# Side-chain requirements of a mixed-charge site on a haloarchaeal membrane lipoprotein

## The site and the starting binder

The site sets a binder a mixed problem: greasy side chains lie beside charges of both signs. On the target, L114, F123, L140 and F141 offer nonpolar surface. R122 and R142 are positive, while E42, D117 and E119 are negative. Polar residues such as T46, Q49, N137 and T138 line the rest. A binder must bury nonpolar groups here without stranding a charge or setting like charges together.

The target was a membrane lipoprotein from Halobacteria, and the sequence shown may be one domain of it. The binder was a 78-residue helical minibinder.

Target sequence: MNRRTLLGLSGAALAGLAGCNTYRNEQRARNPRFAFAGVIVESLSTAEQYQPLSVTVSVEKDGAEIYQDDHTVQDVVHGEAFRVTGEWAEERLPYSVTLSSSVHEPTTQTTAKLDADDERGRFSGTSLWFRFQLTANTILFRPMPVK

Starting binder sequence: MTLELVKELLKYLGNSEYRKFIKILAEGDKDKVIQFLEEIGEKNFKPFSEKSDEFYDIMEKILRKFNKVKEEIKEELQ

This is the structural model for those sequences.
Amino acid sequence: MNRRTLLGLSGAALAGLAGCNTYRNEQRARNPRFAFAGVIVESLSTAEQYQPLSVTVSVEKDGAEIYQDDHTVQDVVHGEAFRVTGEWAEERLPYSVTLSSSVHEPTTQTTAKLDADDERGRFSGTSLWFRFQLTANTILFRPMPVK
Amino acid sequence: MTLELVKELLKYLGNSEYRKFIKILAEGDKDKVIQFLEEIGEKNFKPFSEKSDEFYDIMEKILRKFNKVKEEIKEELQ
């Protein structure tokens, strides 16, 4: 390859690399490396901090809302308040979950963002619960593989 | 052994951070403890890494036993 071809190729190579990255990002957004199992909501606080707590869960699949409901969380001793399940197991499709409550600002987690943030592929090939842990002031997101 | 949970955090904190944590914990303000630990976790670890998961597992255990951890820390400082 000569010097002038190298310069032209460098421009084309950069454009090709950008297109390749965009294509790869679009593929991961459309086909995450893991399946969506559903939503788990847990409490990490004492009962007095959640009395009563109205929690809204919204799930989108491919940009379309497929679930929305309100749940009342009262005294939950050391764990799970409720789960949201559906016929989405084994699907490696884009999901978005928005959780809010009477006292917590809305938080949204997506399969695309989680997959992008999972640099080492820790969750690759698994089915994941989108697990949210309610504290007094925040909502922690800690995904959990299905056993 | 709740004191062991607090000692386990030393693996993830510098000395000044640990000292500040012990002070906040002894004051008994659960919300300040949560805020402090979340800031440490977000600052020090990549999201969804094994180290991040280990840290938040310890945090969860401390929060679930908060009153016992608080009392044991106060006794240790006496």
């Amino acid at each position: 390859m000569n010097r002038r071809t190298l310069l032209g190729l460098s421009g084309a190579a950069l454009a090709g690399l950008a297109g390749c990255n965009t294509y790869r990002n679009e593929q991961r957004a459309r086909n995450p490396r893991f399946a969506f199992a559903g939503v788990i909501v847990e409490s990490l606080s004492t009962a007095e901090q959640y009395q009563p707590l109205s929690v809204t869960v919204s799930v989108e699949k491919d940009g379309a809302e497929i679930y929305q409901d309100d749940h009342t969380v009262q005294d939950v001793v050391h764990g799970e308040a409720f789960r949201v399940t559906g016929e989405w197991a084994e699907e490696r499709l884009p999901y978005s979950v928005t959780l809010s409550s009477s006292v917590h600002e809305p938080t949204t987690q997506t399969t695309a963002k989680l997959d992008a943030d999972d640099e080492r592929g820790r969750f690759s090939g698994t089915s994941l619960w989108f697990r949210f842990q309610l504290t007094a002031n925040t909502i922690l997101f800690r995904p959990m593989p299905v056993k | 052994m709740t004191l062991e949970l607090v000692k386990e955090l030393l693996k993830y904190l510098g000395n000044s951070e640990y000292r500040k944590f012990i002070k906040i914990l002894a004051e008994g303000d659960k919300d300040k403890v949560i805020q402090f630990l979340e800031e440490i976790g977000e600052k020090n670890f990549k999201p969804f890494s094994e180290k991040s998961d280990e840290f938040y597992d310890i945090m969860e255990k401390i929060l679930r036993k908060f009153n016992k951890v608080k009392e044991e820390i106060k006794e240790e400082l006496q």

Both the structures and the binding outcomes described here were computed from predicted interfaces; nothing was measured.

In the starting model, the binder's F48, on a loop, sat among the target's L114, D117, F123, F141 and P143, and its backbone hydrogen-bonded to R122. Nearby, the binder's K46 paired with the target's E119. Along helix 4, the binder's D53 formed a salt bridge with R122, and D57 and E60 did so with R142. Helix 3 contributed I34 and E38, near the target's T135, T138 and L140.

Mutations were made in sets on the best design so far, called the parent. A mutant replaced the parent only when it was computed to be more favorable.

## D31N, S49M and R64K

This mutant combined D31N on helix 3, S49M on the loop and R64K on helix 4, and was computed to be unfavorable. In the parent, the binder's R64 lay against the target's H78, while D31 and S49 made only slight contacts, D31 with Q49, A136 and N137 and S49 with R122. The mutant's predicted pose was too uncertain to show new contacts. R64K kept the positive charge, so charge loss at that position cannot explain the result. The parent was retained.

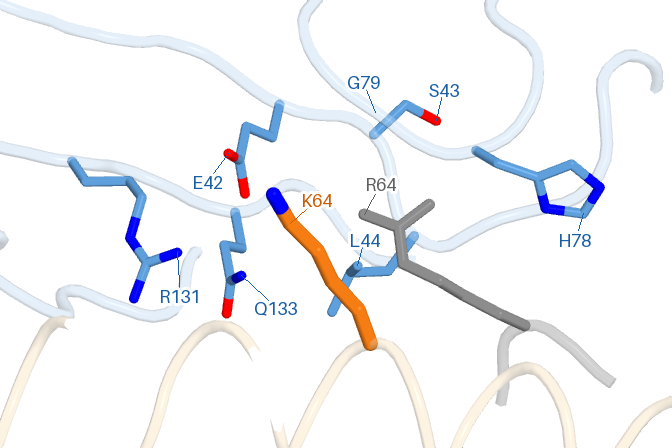
R64K laid onto the parent's pose, with the old side chain gray, the new one orange and target residues including L44, H78 and Q133 blue. In every panel, a dashed line is a polar contact in that particular model; a bond that most other predictions lack is treated as absent in the text.

## K46D, P47V and F48Y

Three neighboring loop mutations, K46D, P47V and F48Y, were together computed to be unfavorable. The parent's K46 had paired with the target's E119, and F48 had filled the nonpolar patch around F123 and F141; P47 only grazed D117. No reliable pose emerged for the mutant. K46D put a negative charge where a positive one had faced E119, so repulsion probably contributed, although F48Y also added a polar hydroxyl. The parent stayed unchanged.

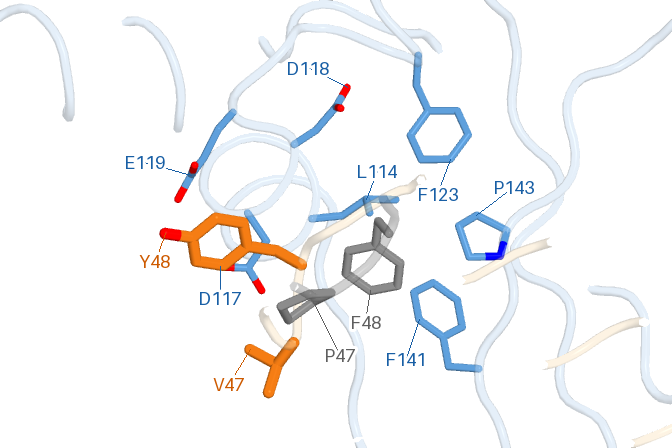
F48Y and P47V laid onto the parent's pose, near the target's L114, D117, F123, F141 and P143.

## K46L, D53I and D57E

The mutant carrying K46L, D53I and D57E was computed to be unfavorable. All three parent residues had formed salt bridges with the target: K46 with E119, D53 with R122, and D57 with R142. K46L and D53I removed their charges, whereas D57E kept its charge on a longer side chain. The likely cost was the loss of charge pairing, but the mutant's placement was unclear and the mutations were not separated. The parent again remained.

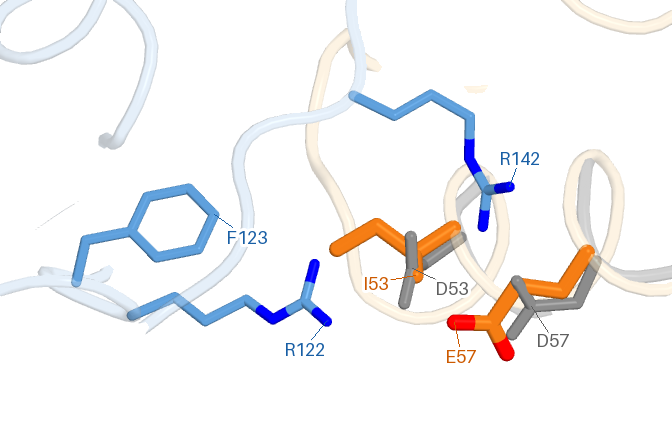
D53I and D57E laid onto the parent's pose, with the target's R122, F123 and R142.

## I34L, E38I and Y56F

I34L and E38I on helix 3, with Y56F on helix 4, were together computed to be strongly favorable. The binder's residue 34 had rested on the target's T135; as leucine it also reached L44 and T46. E38 had lain against T138 and L140, while I38 made only light contact with T135 and T138. F56 kept the tyrosine's contact with R142 and added L140.

Elsewhere, the binder's D31 gained a hydrogen bond to Q49, E50 came against R122, and the backbone of D53 hydrogen-bonded to R142; E60 lost its contact with L44. Greater nonpolar contact plausibly helped, though no single mutation can be credited. All three were carried into the new parent.

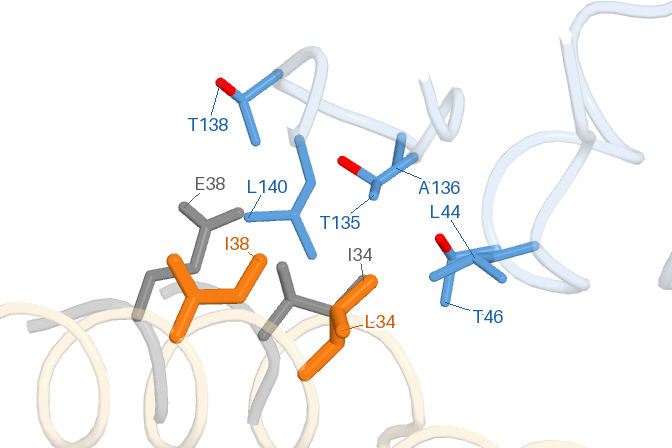
I34L and E38I beside the target's L44, T46, T135, T138 and L140.

## Y18K, E60D and L63I

With Y18K on helix 2 and E60D and L63I on helix 4, the mutant was computed to be neither favorable nor unfavorable relative to the parent. Residue 18 had no steady target contact before or after. D60 preserved the hydrogen bond to the target's Q133, the salt bridge with R142 and the unfavorable proximity to E42. I63 still brushed L44 and S45 but no longer H78.

The binder's D53 lost both its salt bridge and its backbone hydrogen bond to R142. Retaining the acid at position 60 may have limited the damage, but the contacts do not fully explain the balance. None of these mutations was carried forward.

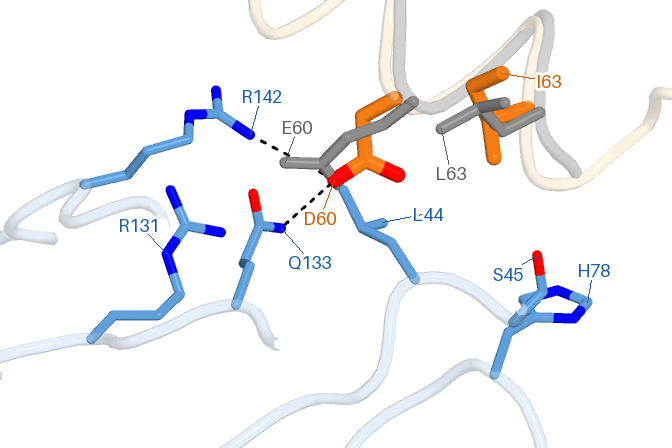
E60D and L63I near the target's L44, H78, Q133 and R142.

## G14K, Q35D and F56Y

G14K on a loop, Q35D on helix 3 and F56Y on helix 4 formed a mutant computed to be favorable. Position 14 did not touch the target in either form. Q35 had only brushed the target's N137, whereas D35 hydrogen-bonded to it. Returning position 56 to tyrosine gave up contact with L140 but kept R142.

The binder's L63 also settled against L44 and H78. The new polar contact at N137 may have contributed, but the mutations were not tested apart. All three entered the parent, which now also held L34 and I38.

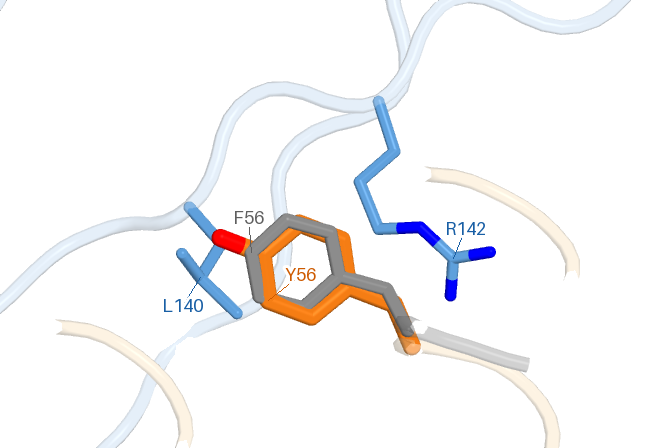
F56Y near the target's L140 and R142.

## A26V, K30D and I40V

The mutant with A26V on helix 2 and K30D and I40V on helix 3 was computed to be strongly unfavorable. Only K30 had contacted the target, hydrogen-bonding to S45 and lying against T46. The mutant gave no dependable pose. K30D reversed the charge at the contacting position, a likely disturbance, but changes within the binder from A26V and I40V cannot be excluded. The parent kept its original residues.

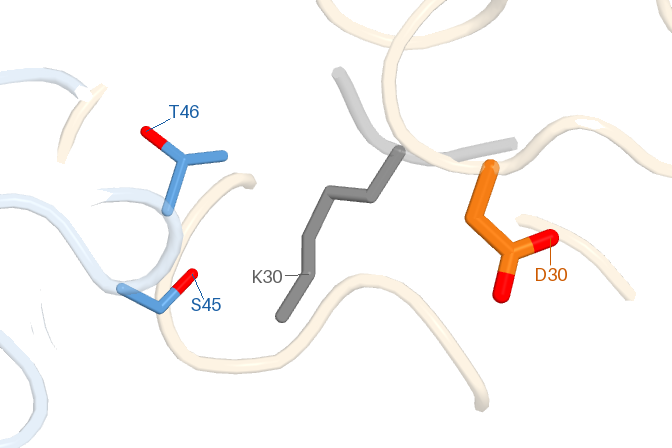
K30D laid onto the parent's pose, beside the target's S45 and T46.

## D31M, E50D and E60L

D31M, E50D and E60L were together computed to be strongly unfavorable. The parent's E60 had paired with the target's R142, hydrogen-bonded to Q133 and rested on L44, despite lying near the like-charged E42. E50 had lain against R122, and D31 had lightly touched T46, Q49 and A136. E60L removed a negative charge opposite R142, which probably mattered, but the new interface could not be resolved. These mutations were dropped.

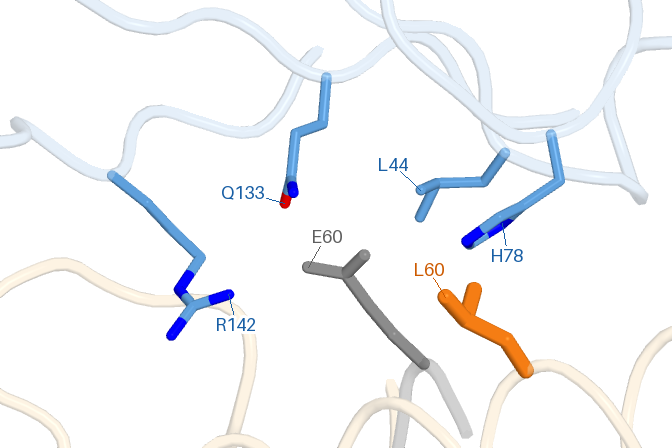
E60L near the target's L44, H78, Q133 and R142.

## F48I, Y56R and R64K

The combination of F48I, Y56R and R64K was computed to be strongly unfavorable. In the parent, the binder's F48 filled the patch formed by L114, D117, F123, F141 and P143, Y56 lay on R142, and R64 lay on H78. The mutant lacked a clear predicted arrangement. Y56R placed a positive charge near the target's R142, so repulsion is a reasonable inference; the loss of the aromatic ring at F48 may also have counted. The parent was unchanged.

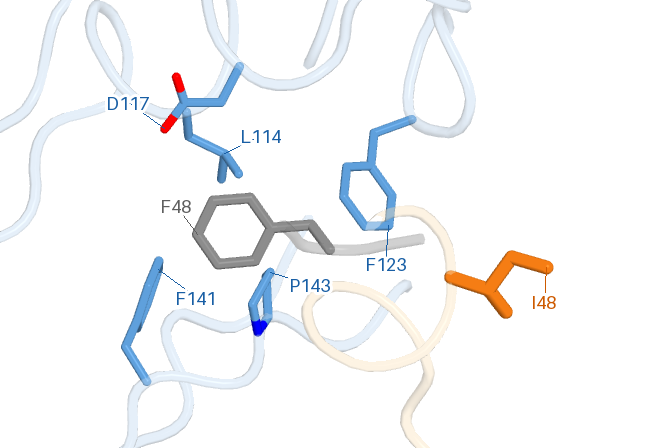
F48I laid onto the parent's pose, among the target's L114, D117, F123, F141 and P143.

## K46S, S49E and E50P

K46S and S49E on the loop, with E50P at the start of helix 4, were computed to be strongly unfavorable. S46 no longer reached the target, losing the salt bridge with E119. E49 touched R122 only lightly, as S49 had, and P50 lost E50's contact with that arginine.

The whole pose shifted. The binder's F48 left F141, the backbone of D53 lost its hydrogen bond to R142, and L63 left L44. Losing the positive charge opposite E119 likely contributed, but the shift prevents a separate verdict on each mutation. The parent was kept.

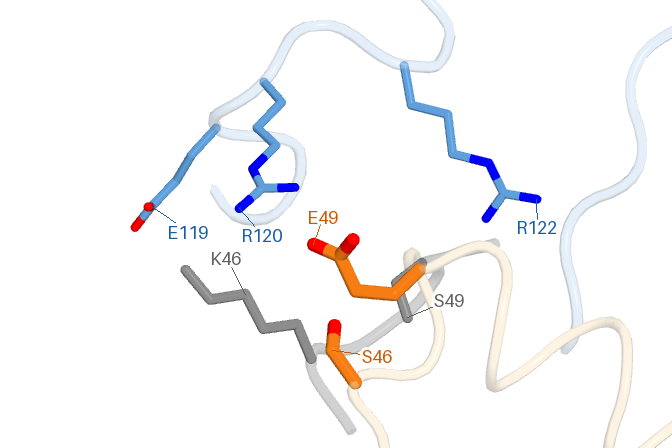
K46S and S49E near the target's E119, R120 and R122.

## D31P, D53F and R64I

The mutant bearing D31P, D53F and R64I was computed to be strongly unfavorable. F53 lay against the target's R122 and F123, but D53's salt bridges with R122 and R142 and its backbone hydrogen bond to R142 were gone. P31 rested on T46, and I64 still met H78.

Other binder contacts also disappeared: K30 with S45, E50 with R122, and L63 with L44. The aromatic contact gained at position 53 probably did not repay the lost negative charge. The parent continued with D31, D53 and R64.

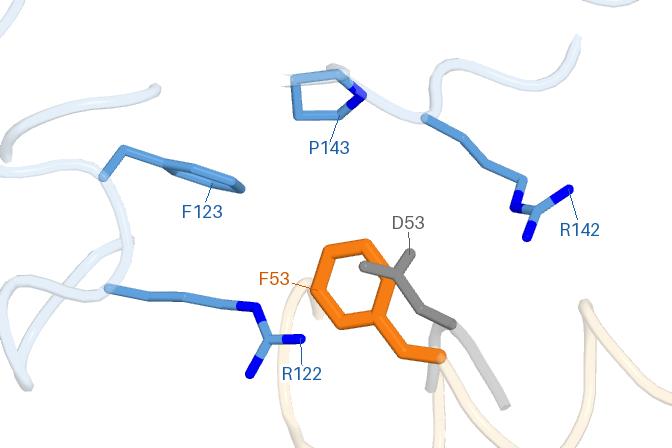
D53F near the target's R122, F123, R142 and P143.

## D35G, F48M and E60Y

D35G, F48M and E60Y were together computed to be strongly unfavorable. G35 lost the hydrogen bond to the target's N137. M48 kept the backbone hydrogen bond to R122 and most nonpolar contacts, adding D118 but losing F141. Y60 lay on L44 and H78 but no longer engaged Q133 or R142.

D53 also lost its salt bridge and backbone hydrogen bond to R142. The removal of acidic groups facing that arginine is a plausible reason, with the share due to F48M unresolved. The parent was retained.

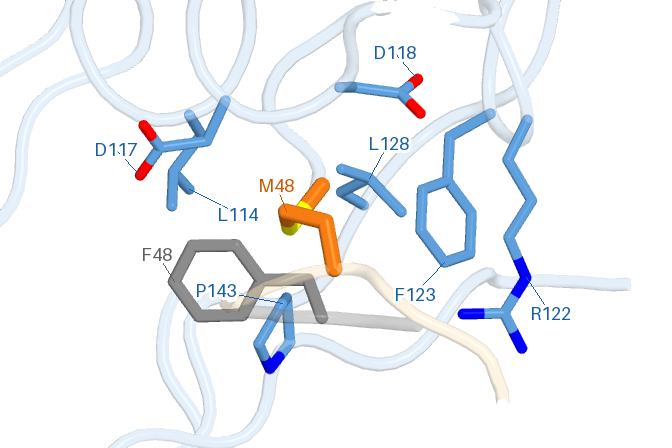
F48M near the target's L114, D117, D118, F123 and P143.

## I38V, F48W and D57Q

I38V, F48W and D57Q made a mutant computed to be strongly unfavorable. V38 still rested on the target's L140. W48 touched the same five residues as F48, yet the backbone hydrogen bond to R122 was lost. Q57 only skimmed R142 where D57 had formed a salt bridge.

The binder's E42 gained contact with L140, but K30 lost S45, L34 lost T46, and the backbone of D53 lost R142. Tryptophan's larger size may have disturbed the fit despite its preserved contacts. None of the mutations was adopted.

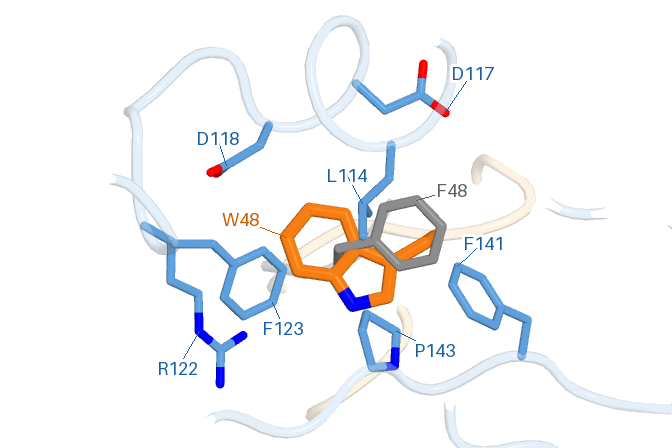
F48W among the target's L114, D117, R122, F123, F141 and P143.

## K30E, F48Q and E50M

The mutant combining K30E, F48Q and E50M was computed to be strongly unfavorable. The parent's K30 had hydrogen-bonded to the target's S45, F48 had occupied the nonpolar patch, and E50 had rested on R122. The mutant's contacts could not be assigned with confidence. F48Q placed a polar amide where an aromatic ring had met F123 and F141, a likely penalty, though charge was altered at both other positions. The parent persisted.

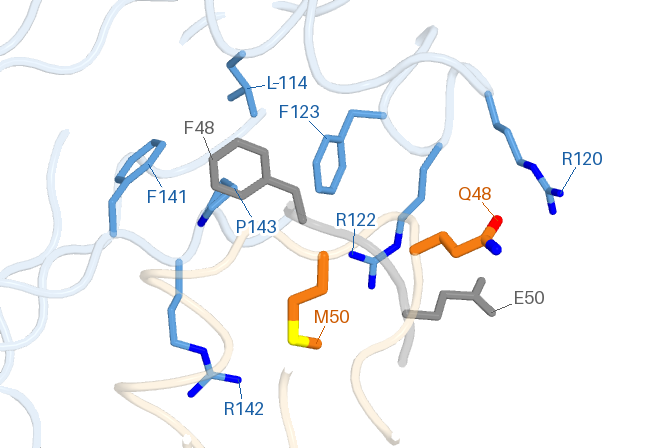
F48Q and E50M laid onto the parent's pose, near the target's L114, R122, F123 and F141.

## D35Q, F48L and E60A

D35Q, F48L and E60A were together computed to be strongly unfavorable. Q35 only grazed the target's N137, losing D35's hydrogen bond. L48 retained the backbone hydrogen bond to R122 and gained D118, but lost F141. A60 merely touched H78, giving up Q133, R142 and L44.

The binder's L63 also left L44 and H78. Alanine's short, uncharged side chain could not replace E60's salt bridge, a probable part of the loss. The parent retained D35, F48 and E60.

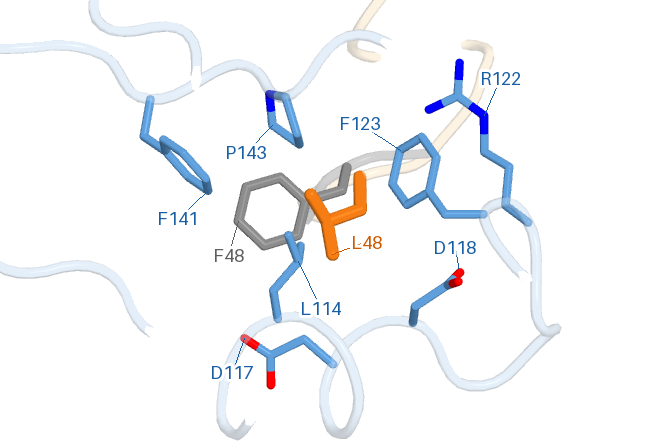
F48L near the target's L114, D117, D118, F123, F141 and P143.

## D35E, F48L and E60D

This mutant kept acids at two positions through D35E and E60D while introducing F48L; it was computed to be strongly unfavorable. The parent had joined D35 to the target's N137, F48 to the nonpolar patch, and E60 to Q133 and R142. No trustworthy new pose was available. Loss of aromaticity at position 48 is a possible cause, but the altered acid lengths could also have contributed. The parent was not replaced.

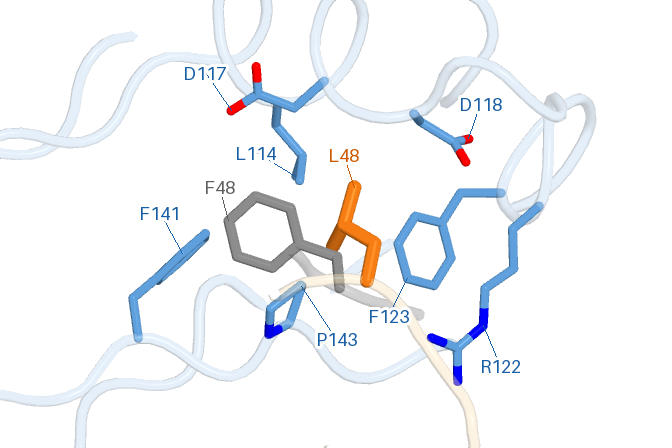
F48L near the target's L114, D117, R122, F123 and F141.

## D53N, L63W and R64Y

With D53N, L63W and R64Y on helix 4, the mutant was computed to be strongly unfavorable. N53 kept a hydrogen bond to the target's R142 but lost the salt bridges with R122 and R142. W63 touched L44, S45 and H78, and Y64 still met H78.

The binder's D31 gained A136 and I38 gained T138, while K30 lost S45, L34 lost T46, and E50 lost R122. The added aromatic contacts apparently did not offset the missing charge at position 53. All three mutations were left behind.

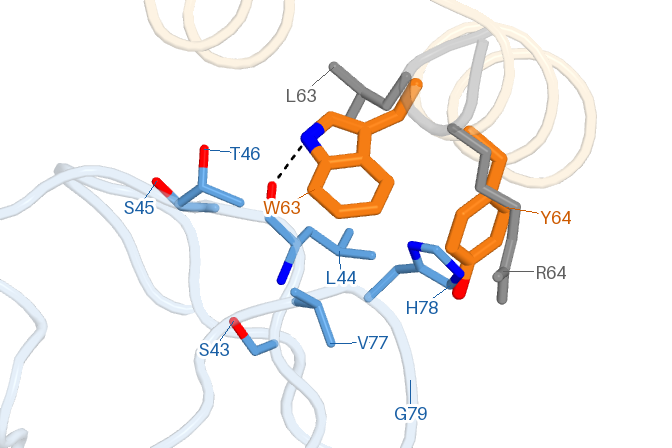
L63W and R64Y near the target's L44, S45, T46 and H78.

## D31E, D53E and Y56L

D31E, D53E and Y56L were together computed to be unfavorable. E31 rested on the target's T46 and hydrogen-bonded to Q49, a gain over D31's slight contacts. E53 kept a salt bridge with R142 but lost the one with R122 and the backbone hydrogen bond. L56 still lay against R142.

The binder's L63 lost L44 and H78. The longer acid at position 53 may have fitted less well, but Y56L was not isolated from it. The parent held its place.

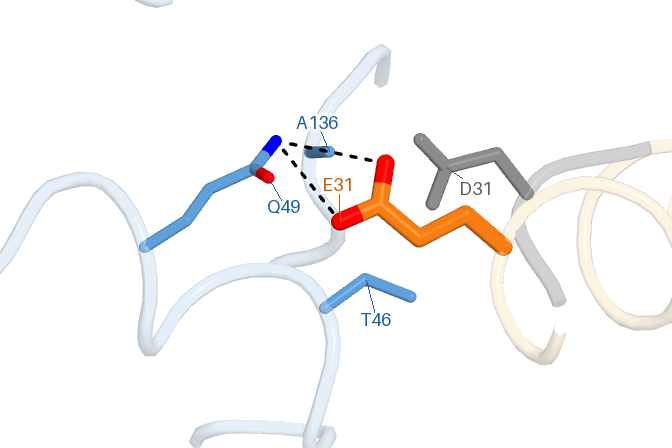
D31E near the target's T46, Q49 and A136.

## K30H, D57N and E60D

K30H, D57N and E60D were together computed to be unfavorable. H30 met the target's S45 and H78 and hydrogen-bonded to H78, but lost K30's hydrogen bond to S45 and contact with T46. N57 hydrogen-bonded to R142 in place of a salt bridge. D60 kept its salt bridge with R142 but lost Q133 and L44.

The binder's L63 backbone and R64 side chain gained hydrogen bonds to H78, the latter to its backbone. L34 lost T46, the D53 backbone lost R142, and L63 lost L44. Weaker charge pairing at position 57 may have outweighed the gains. The parent was unchanged.

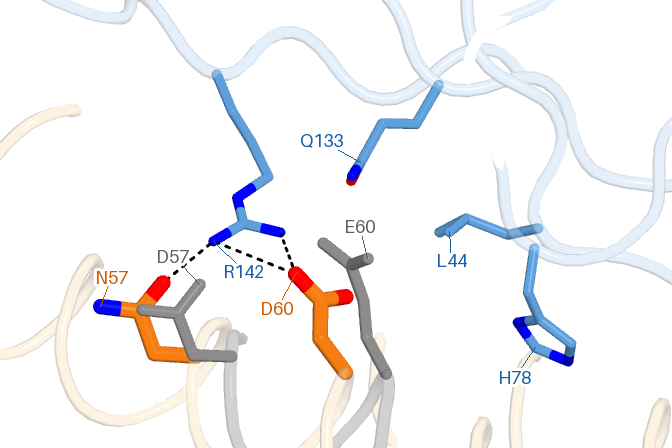
D57N and E60D near the target's L44, H78, Q133 and R142.

## The best design

The best design was the parent formed by G14K, Q35D and F56Y. Relative to the starting binder, it carried G14K, I34L, Q35D and E38I, with Y56 restored, and was computed to be strongly favorable.

Final binder sequence: MTLELVKELLKYLKNSEYRKFIKILAEGDKDKVLDFLIEIGEKNFKPFSEKSDEFYDIMEKILRKFNKVKEEIKEELQ

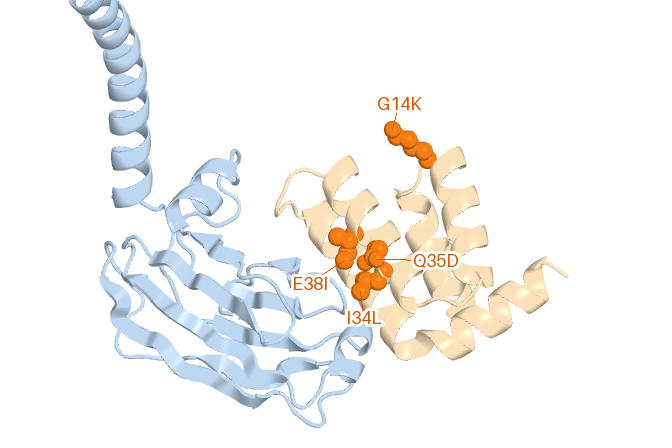
The whole final complex, with the target pale blue, the binder pale orange and side chains changed from the start shown as orange spheres.

## What this target wants from a binder

The predictions favored a phenylalanine at binder position 48, set among the target's L114, F123, F141 and P143. Tyrosine, isoleucine, methionine, tryptophan, glutamine and leucine all appeared in unfavorable mutants. Because each came with other mutations, the preference is consistent but not isolated.

Around that center, they favored charges matched to the target: K46 facing E119, and D53, D57 and E60 facing R122 or R142. Neutral replacements at these positions never accompanied a gain. Charge alone was not enough, since D53E and D57E also occurred in unfavorable mutants. E60D was tolerated in one combination but not in two others.

On helix 3, nonpolar L34 and I38 suited the area around T46, T135 and L140, while D35 suited N137. K30 was best left positive near S45. At position 56, both phenylalanine and tyrosine appeared in favorable mutants, whereas arginine and leucine appeared only in unfavorable ones. L63 and R64 completed the contact with L44 and H78, and larger aromatic contacts there brought no computed gain.

The predictions therefore advise against reversing K46 or K30, neutralizing the acids that face the arginines, or replacing F48 merely to preserve nonpolar character. Counting contacts is also a poor guide: several mutants kept or gained them locally while losing others elsewhere. Each of these lessons would be firmer if the mutations were tested singly.